User: The target is a bacterial mRNA interferase: MSRVREAPIAPAVRRRGEIWFADLDPIVGREQAGRRPVLIISDDTFSNGPADLVIVCPMTSTLRPIRSFVVIAPPEGGVTVPSAIMCHQVRTISVKRLIERWGAVSGATQQKVSDIVRILIP

The starting binder is a nanobody: QVQLQESGGGLVQPGGSLRLSCAASGFNVRDDQMNWVRQAPGEGREWVSSITAGAGITYYADSVKGRFTIARDNVKNTLYLLMDSLKSDDTAVYYCARVVRDYSFKFSFFASWGQGTQVTVSS

Co-folded model of the target and the binder:
């Protein structure tokens, strides 16, 4: 019933809770680099608005016991290996960096990420 | 040179047990995230289990939770998969693999793979 790639939705192209493969290069300093999946955390209106921006959390396949990591396991979000959403790496990126939609995470995962981001940005 | 060699597969009846081994050389299994991945006939690869570098935190696919245990022996430099309560759906070639890069997400292959060991569960 509640599949990540479920029923047709309104014409919004990008939605909160979706995992998209993205090109995050070039970067500066300790920013997370490379082509990797990101979780869209910005609301649908902003993500599809005229600024051509989304707010995202990048993901890593290297799992660490870090409080700001939210781990998801296949098949959630379209990942094929366990992967961590790095809530401390929240970033605004151009929608032009988004390459391919992989899926979506559960509402529970979205809430967990939101809670952690709110804690990190009081 | 990095090498991984799986062993311990075989034919087993449903409900049976097997222990798979993956002997590693050219790196220390403690230093990298290590994984078991399986491939059933005519299917894509399916992630089974992972153990993290250092602390050794373990993760399992839902299909194997409670039945399989990943472990490593840092002295023998060997990764294990202890499989209990085997089902016909567990029939596959099992591979061990290491993750060196943090972007191996979808259709991912890990940096190094063994040749695989066949597990067949049938009555």
């Amino acid at each position: 019933m509640s599949r990540v790639r479920e029923a047709p939705i309104a014409p919004a192209v990008r939605r909160r809770g979706e995992i998209w493969f993205a090109d995050l290069d070039p970067i500066v300093g300790r920013e997370q680099a490379g082509r990797r999946p990101v979780l869209i955390i910005s609301d649908d209106t902003f993500s599809n608005g005229p600024a051509d921006l989304v707010i995202v959390c990048p993901m890593t396949s290297t799992l660490r016991p870090i409080r700001s990591f939210v781990v998801i396991a296949p098949p959630e979000g379209g990942v094929t290996v366990p992967s961590a959403i790095m809530c401390h790496q929240v970033r605004t990126i151009s929608v032009k960096r988004l390459i391919e939609r992989w899926g979506a995470v559960s509402g529970a995962t979205q809430q967990k990420v939101s809670d952690i981001v709110r804690i990190l940005i009081p | 040179q990095v090498q991984l060699q799986e062993s311990g597969g075989g034919l087993v009846q449903p409900g049976g047990s097997l222990r798979l081994s993956c002997a590693a050389s050219g790196f220390n299994v403690r230093d990298d995230q290590m994984n078991w991945v399986r491939q059933a006939p005519g299917e894509g690869r399916e992630w089974v289990s992972s153990i993290t570098a250092g602390a050794g935190i373990t993760y399992y696919a839902d299909s194997v939770k409670g039945r399989f245990t990943i472990a490593r022996d840092n002295v023998k430099n060997t990764l294990y998969l202890l499989m209990d309560s085997l089902k016909s759906d567990d029939t596959a070639v099992y591979y061990c693999a290491r993750v060196v890069r943090d972007y191996s997400f979808k259709f991912s292959f890990f940096a190094s793979w063994g040749q695989g060991t066949q597990v067949t569960v049938s009555s």

Where do they meet?

Reply: The site combines target strand residues, including Arg36, Pro37, Met59, Thr60 and Trp102, with loops, notably Ser61 to Pro65 and Thr80 to Pro82. The nanobody faces it mainly with its CDR2 and CDR3 loops and framework Trp47. Numbering is sequential along each chain, with no antibody scheme applied. All structures and binding effects here are computed, and none is measured.

User: What does p.Ser108His do in CDR3?

Reply: Predicted binding is essentially unchanged. Binder Ser108 has no lasting contact with the target, and histidine only grazes target Thr80. The starting design remains the template, meaning the best design so far, from which each variant is made and against which it is judged.

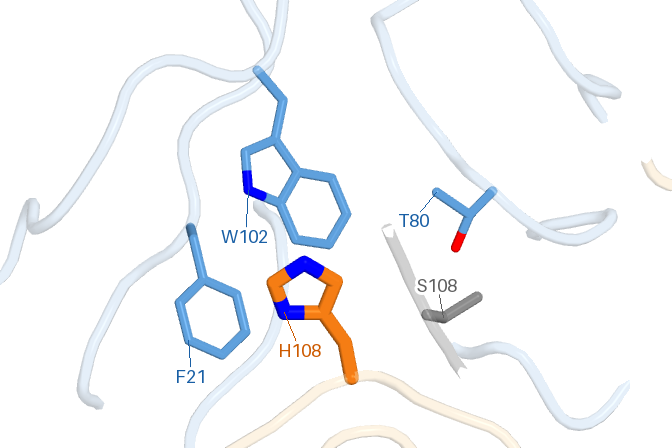
The p.Ser108His site, with the old binder overlaid on the new pose, the old side chain gray, the new one orange, and target Phe21, Thr80 and Trp102 blue. In every panel, a dashed line is a polar contact in that particular model; the text goes by what most predictions agree on, which may be fewer bonds.

User: And p.Asn28Thr in CDR1?

Reply: It is predicted to be tolerated. Neither asparagine nor threonine holds a contact with the target, which probably explains the indifference. The template keeps Asn28.

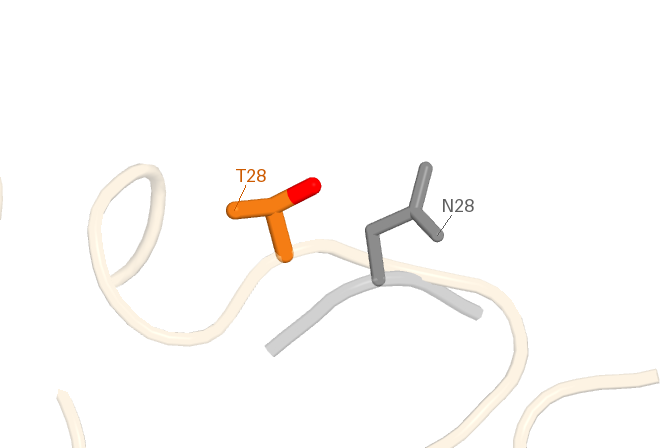
The p.Asn28Thr site, with no target residue near enough to draw.

User: How does p.Lys106Asn fare in CDR3?

Reply: It ranks about level with the template and is not adopted. Binder Lys106 rests against target Trp102, while the shorter asparagine loses that contact, suggesting that it contributes little.

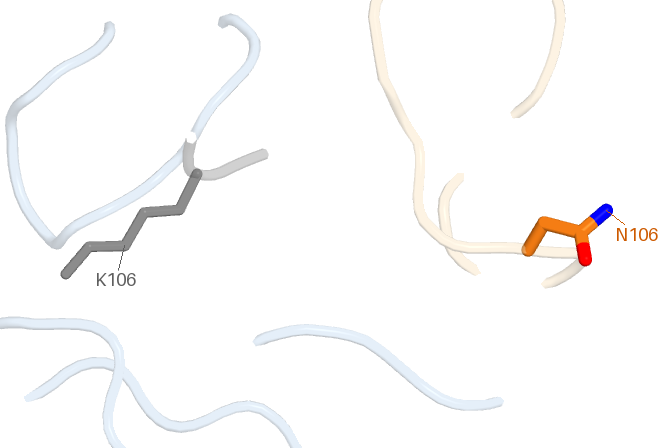
An overlay for p.Lys106Asn, with no target residue within drawing range.

User: What about p.Tyr103Met in the same loop?

Reply: Predicted affinity stays about the same, so Tyr103 remains. The tyrosine only brushes target Arg35, Arg36 and Ser61. Methionine hydrogen-bonds to Ser61 through its backbone, and binder Phe109 settles against target Phe21, but these additions bring no clear benefit.

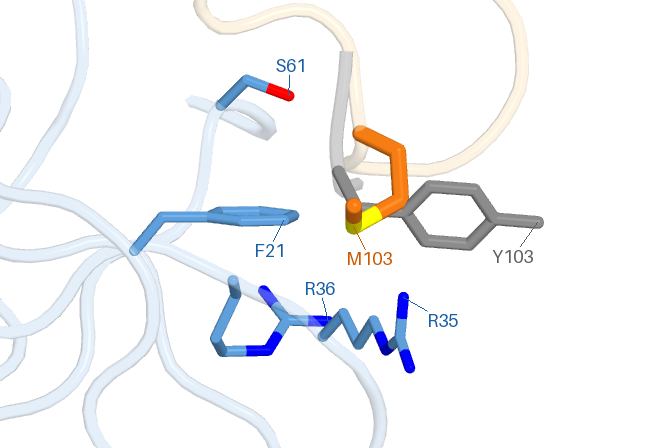
The p.Tyr103Met substitution beside target Phe21, Arg35, Arg36 and Ser61.

User: What happens with p.Ser50Ile + p.Lys106Trp, in CDR2 and CDR3?

Reply: The pair is predicted to impair binding and is dropped. In the template, Ser50 lightly touches target Pro82 and Lys106 lies on target Trp102. The variant cannot be placed reliably, so its contacts are unknown. Added bulk may be the trouble, but neither substitution can be singled out.

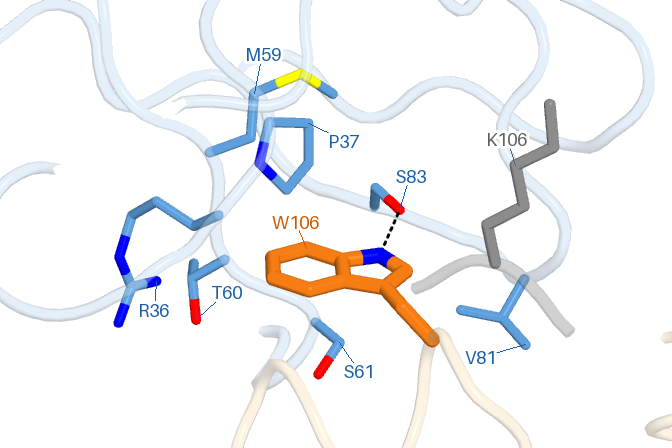
The p.Lys106Trp substitution, with target residues including Arg36, Met59 and Val81.

User: And p.Thr52Phe in CDR2?

Reply: This variant ranks worse, and Thr52 stays. The threonine sits against target Leu63, whereas phenylalanine yields no dependable pose. Although leucine is a hydrophobic partner, there may be too little room for a ring.

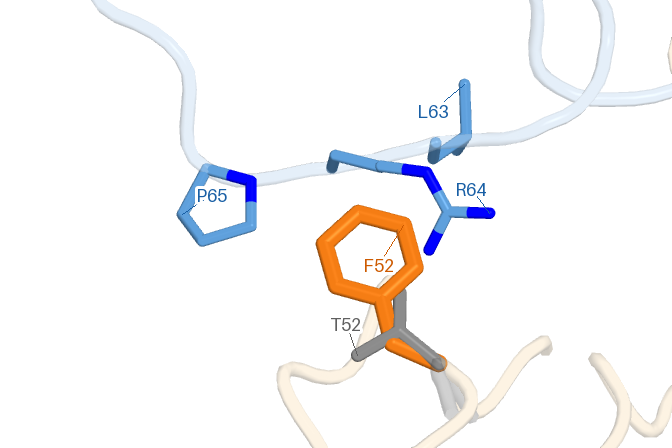
The p.Thr52Phe substitution near target Leu63, Arg64 and Pro65.

User: What does p.Tyr59Lys do, also in CDR2?

Reply: Predicted affinity decreases sharply. Binder Tyr59 covers target Leu63 and Val71, and with lysine the model finds no convincing arrangement. A flexible, charged side chain is probably a poor replacement for a ring on this hydrophobic patch. The template keeps tyrosine.

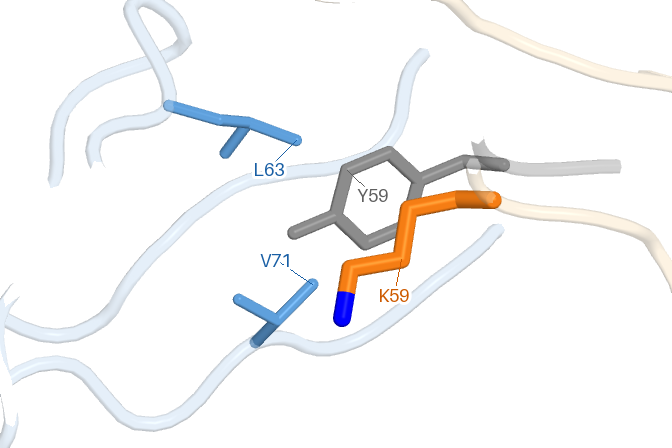
The p.Tyr59Lys substitution with target Leu63 and Val71.

User: How about p.Asp102Leu in CDR3?

Reply: It is predicted to be damaging and is set aside. Binder Asp102 forms a salt bridge with target Arg36 and a hydrogen bond with target Gln32, plus backbone-mediated bonds with target Thr60 and Ser61. The leucine variant has no reliable pose. Leucine is similar in shape but nonpolar, so losing the charged, hydrogen-bonding group is a plausible cause.

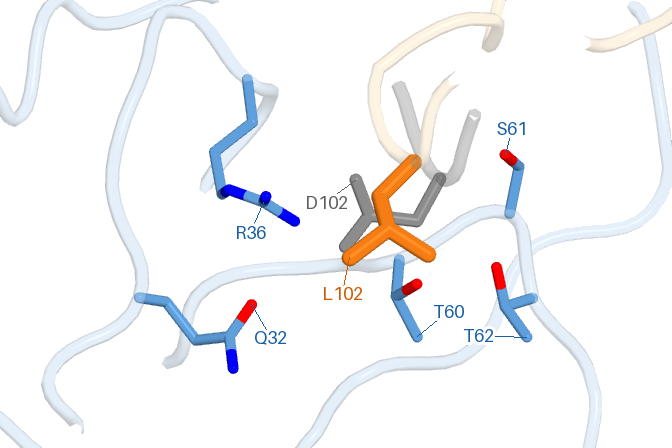
The p.Asp102Leu substitution among target Gln32, Arg36, Thr60, Ser61 and Thr62.

User: What comes of p.Val99Gln + p.Tyr103Leu, both in CDR3?

Reply: Together they are predicted to improve binding, and this variant becomes the template. Binder Val99 scarcely reaches target Ser61, while the longer, polar glutamine hydrogen-bonds to its backbone and side chain. Binder Leu103 packs against target Arg36, which tyrosine only skims. Either change could help, and their shares cannot be separated.

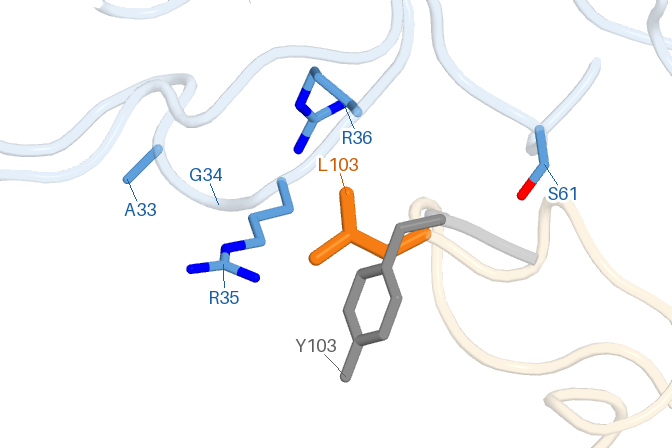
The p.Tyr103Leu substitution beside target Ala33 to Arg36 and Ser61.

User: And p.Gln33Lys + p.Asp102Pro, in CDR1 and CDR3?

Reply: Predicted binding is reduced, so neither is kept. Binder Gln33 hydrogen-bonds to the backbone of target Ser61 and Leu63, and lysine trades Leu63 for target Pro82. Binder Pro102 still makes backbone bonds with Ser61 but loses the salt bridge to target Arg36. Binder Gln99 also releases the Ser61 backbone. The missing salt bridge fits the earlier leucine result, though lysine may share the blame.

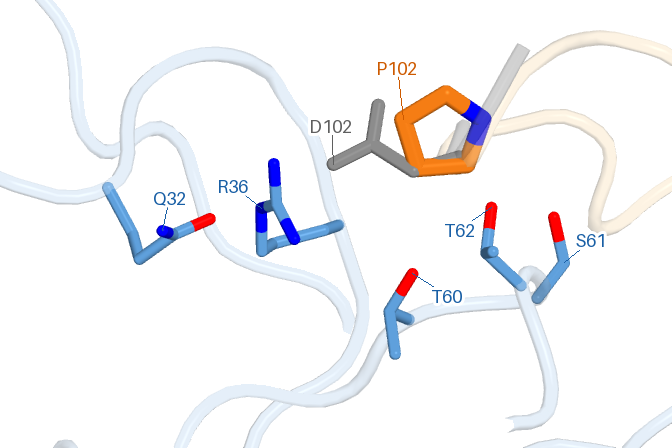
The p.Asp102Pro substitution with target Gln32, Arg36 and Thr60 to Thr62.

User: What is the effect of p.Ser104Ala in CDR3?

Reply: Predicted affinity increases, and Ala104 joins the template. The backbone hydrogen bond to target Ser61 persists, while binder Ile57 loses its contact with target Pro65. The serine hydroxyl appears dispensable, but the contacts do not explain the gain.

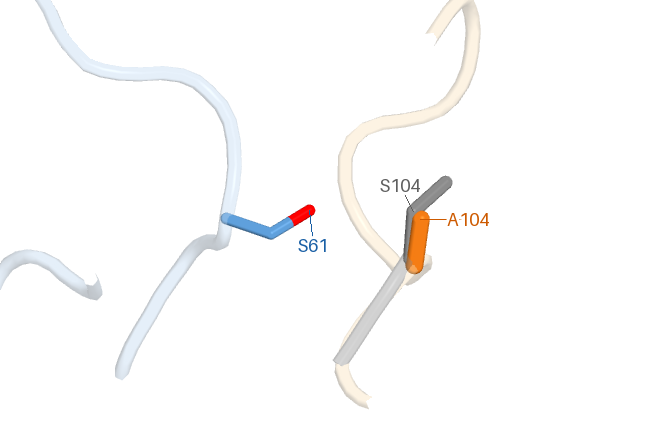
The p.Ser104Ala substitution next to target Ser61.

User: How does p.Phe107Tyr compare, further along that loop?

Reply: It ranks worse, so Phe107 stays. The phenylalanine leans on target Val81, whereas tyrosine finds no stable contact. Binder Arg101 also loses its backbone bond to target Ser61, and binder Phe105 its contact with target Ser83. The added hydroxyl may suit this nonpolar spot poorly and shift the loop.

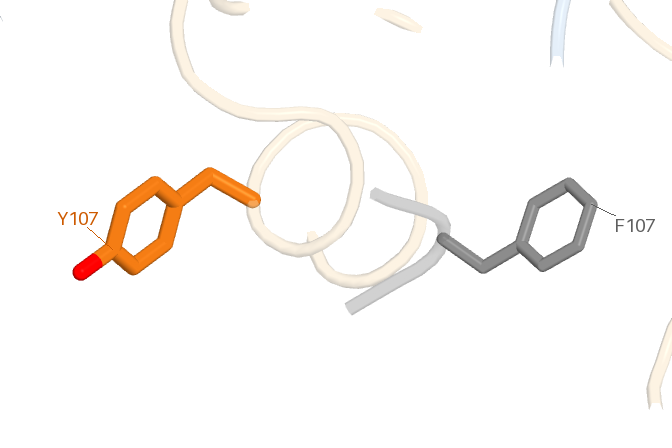
An overlay for p.Phe107Tyr, with no target residue close enough to show.

User: What about p.Phe105Leu in CDR3?

Reply: It is predicted to be severely damaging and is not retained. Binder Phe105 nestles among target Arg36, Pro37, Met59, Thr60, Ser61, Ser83 and Trp102. Leucine stays in that pocket but no longer reaches Arg36 or Ser83. Elsewhere, binder Trp47 exchanges target Ala73 for Val81, and binder Arg101 loses its bond to Ser61. Hydrophobicity alone seems insufficient without the broad, flat ring.

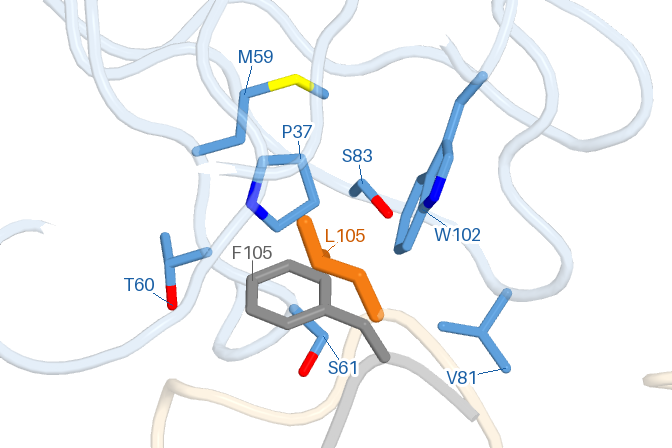
The p.Phe105Leu substitution amid target residues including Pro37, Met59, Ser83 and Trp102.

User: And p.Phe105Tyr?

Reply: Predicted binding is reduced, though less than with leucine. Tyrosine keeps the backbone bond to target Thr80 and the packing on target Trp102, and meets target Phe21, but gives up the rest of the pocket. Binder Trp47 and Arg101 again lose their contacts with target Ala73 and Ser61, while binder Phe107 gains target Thr80. The pocket probably cannot accommodate the hydroxyl, and the template keeps Phe105.

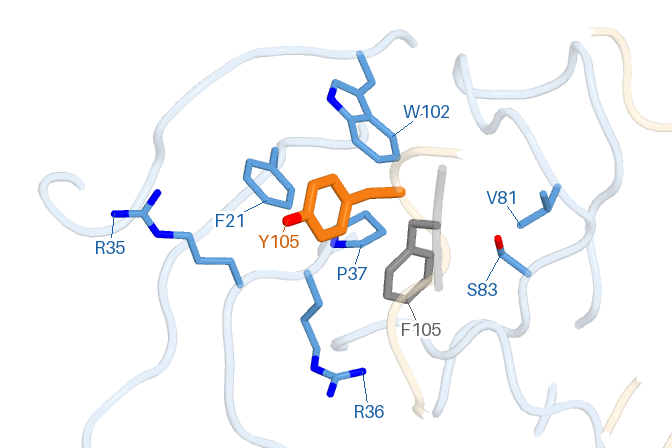
The p.Phe105Tyr substitution with target residues including Phe21, Pro37 and Trp102.

User: What does p.Arg101Gly + p.Leu103Arg do in CDR3?

Reply: The combination is predicted to be advantageous and becomes the template. Binder Gly101 preserves the backbone bond to target Ser61. Binder Arg103 packs on target Arg36 as leucine does, adding contact with target Gly34 and a backbone bond to Ser61. The gain comes despite the neighboring positive charges and the loss of binder Gln99's bonds to Ser61. Glycine may let the loop settle more easily, but neither substitution is examined alone.

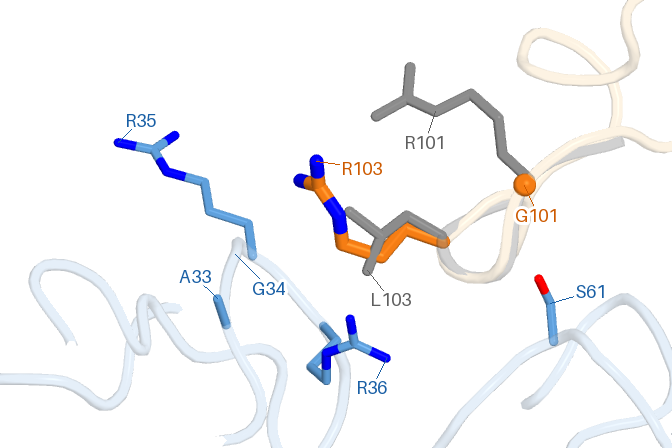
The p.Arg101Gly + p.Leu103Arg pair near target Gly34, Arg36 and Ser61.

User: How does p.Asp102Tyr + p.Phe105Ile fare in that loop?

Reply: It ranks far worse, leaving the template as it is. No trustworthy pose emerges. Tyrosine cannot reproduce aspartate's salt bridge with target Arg36, and isoleucine lacks the ring that lies against target Pro37, Met59 and Trp102. Earlier single substitutions suggest that both losses could matter.

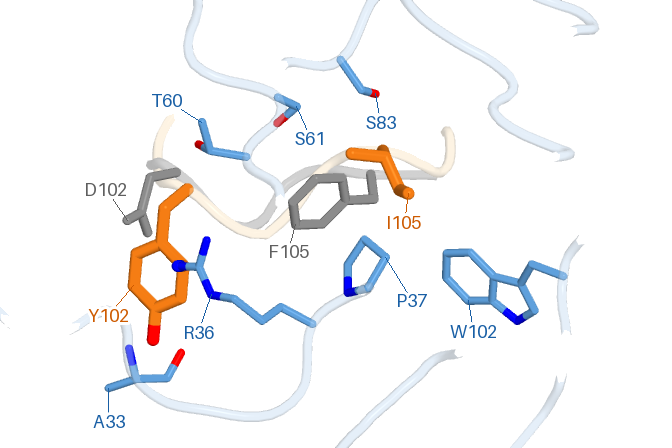
The p.Asp102Tyr + p.Phe105Ile pair with target residues including Arg36, Pro37 and Trp102.

User: What about p.Gln33Thr in CDR1?

Reply: Predicted affinity decreases, so Gln33 stays. Threonine is probably too short to make glutamine's hydrogen bonds with the backbone of target Ser61 and Leu63. Binder Trp47, Thr52 and Tyr59 also lose target Ala73, Leu63 and Val71, respectively. New contacts with target Thr80, Val81 and Trp102 apparently do not compensate.

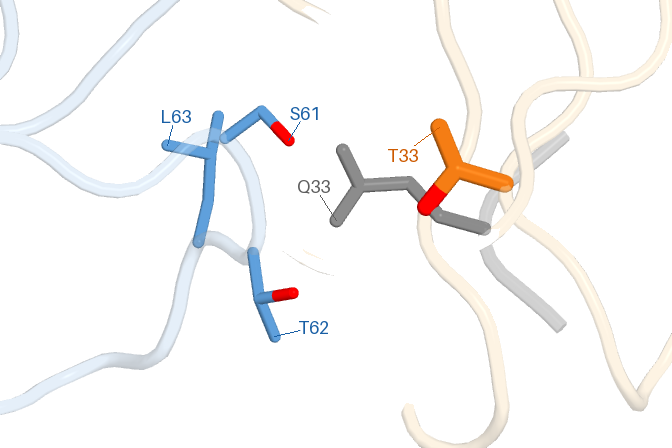
The p.Gln33Thr substitution beside target Ser61, Thr62 and Leu63.

User: And p.Arg103Gln in CDR3?

Reply: It is predicted to be tolerated, without a clear gain, so Arg103 remains. Glutamine removes the like-charge pairing with target Arg36, keeps the backbone bond to target Ser61 and hydrogen-bonds to the backbone of target Arg35. However, arginine's packing disappears, as does binder Asp102's backbone bond to target Thr60. These effects may cancel.

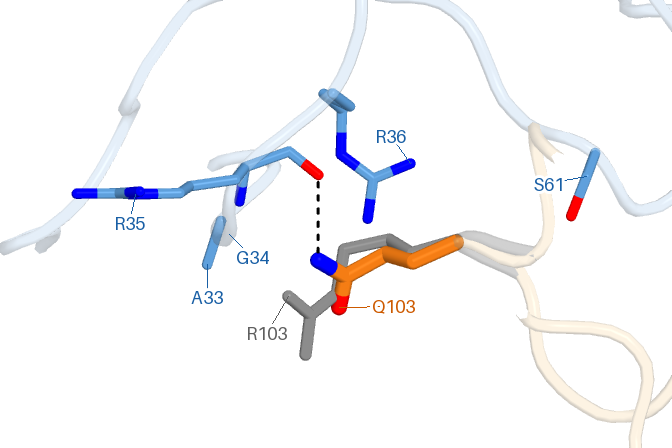
The p.Arg103Gln substitution alongside target Ala33 to Arg36 and Ser61.

User: Which design ranks best overall?

Reply: The one carrying p.Val99Gln + p.Arg101Gly + p.Tyr103Arg + p.Ser104Ala relative to the start. It ranks far better than the starting nanobody, and its interface is predicted with confidence.

Its sequence is: QVQLQESGGGLVQPGGSLRLSCAASGFNVRDDQMNWVRQAPGEGREWVSSITAGAGITYYADSVKGRFTIARDNVKNTLYLLMDSLKSDDTAVYYCARQVGDRAFKFSFFASWGQGTQVTVSS

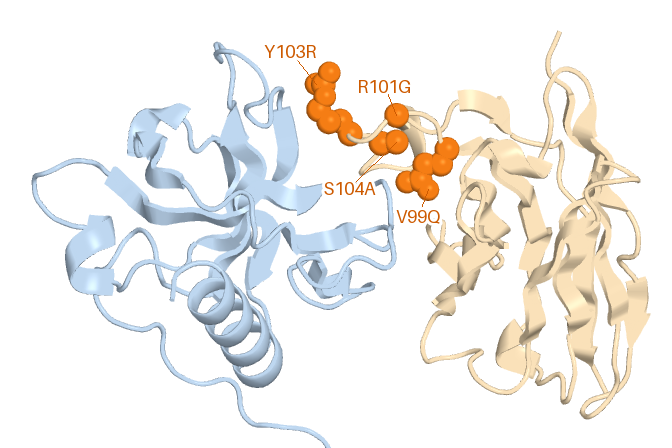
The whole final complex, with the target pale blue, the binder pale orange and side chains that differ from the start as orange spheres.

User: What does this target want from a binder?

Reply: The predictions favor a CDR3 with phenylalanine at 105, filling the pocket around target Pro37, Met59 and Trp102, and aspartate at 102, pairing with target Arg36. Binder residues 101 to 104 engage target Ser61 through backbone hydrogen bonds. Within that stretch, alanine is preferred to serine at 104, glycine at 101 is supported only as part of a pair, and 103 accepts varied side chains.

Around this core, they favor a long polar glutamine at binder position 33, a compact threonine at 52, tyrosine at 59 over target Leu63 and Val71, and phenylalanine at 107 against target Val81. Binder Trp47 and Phe110 add packing, though no variant probes them. The changes to avoid are a smaller side chain at binder position 105, a ring hydroxyl at 105 or 107, loss of the acid at 102, a shorter reach at 33, a bulky ring at 52 and lysine at 59.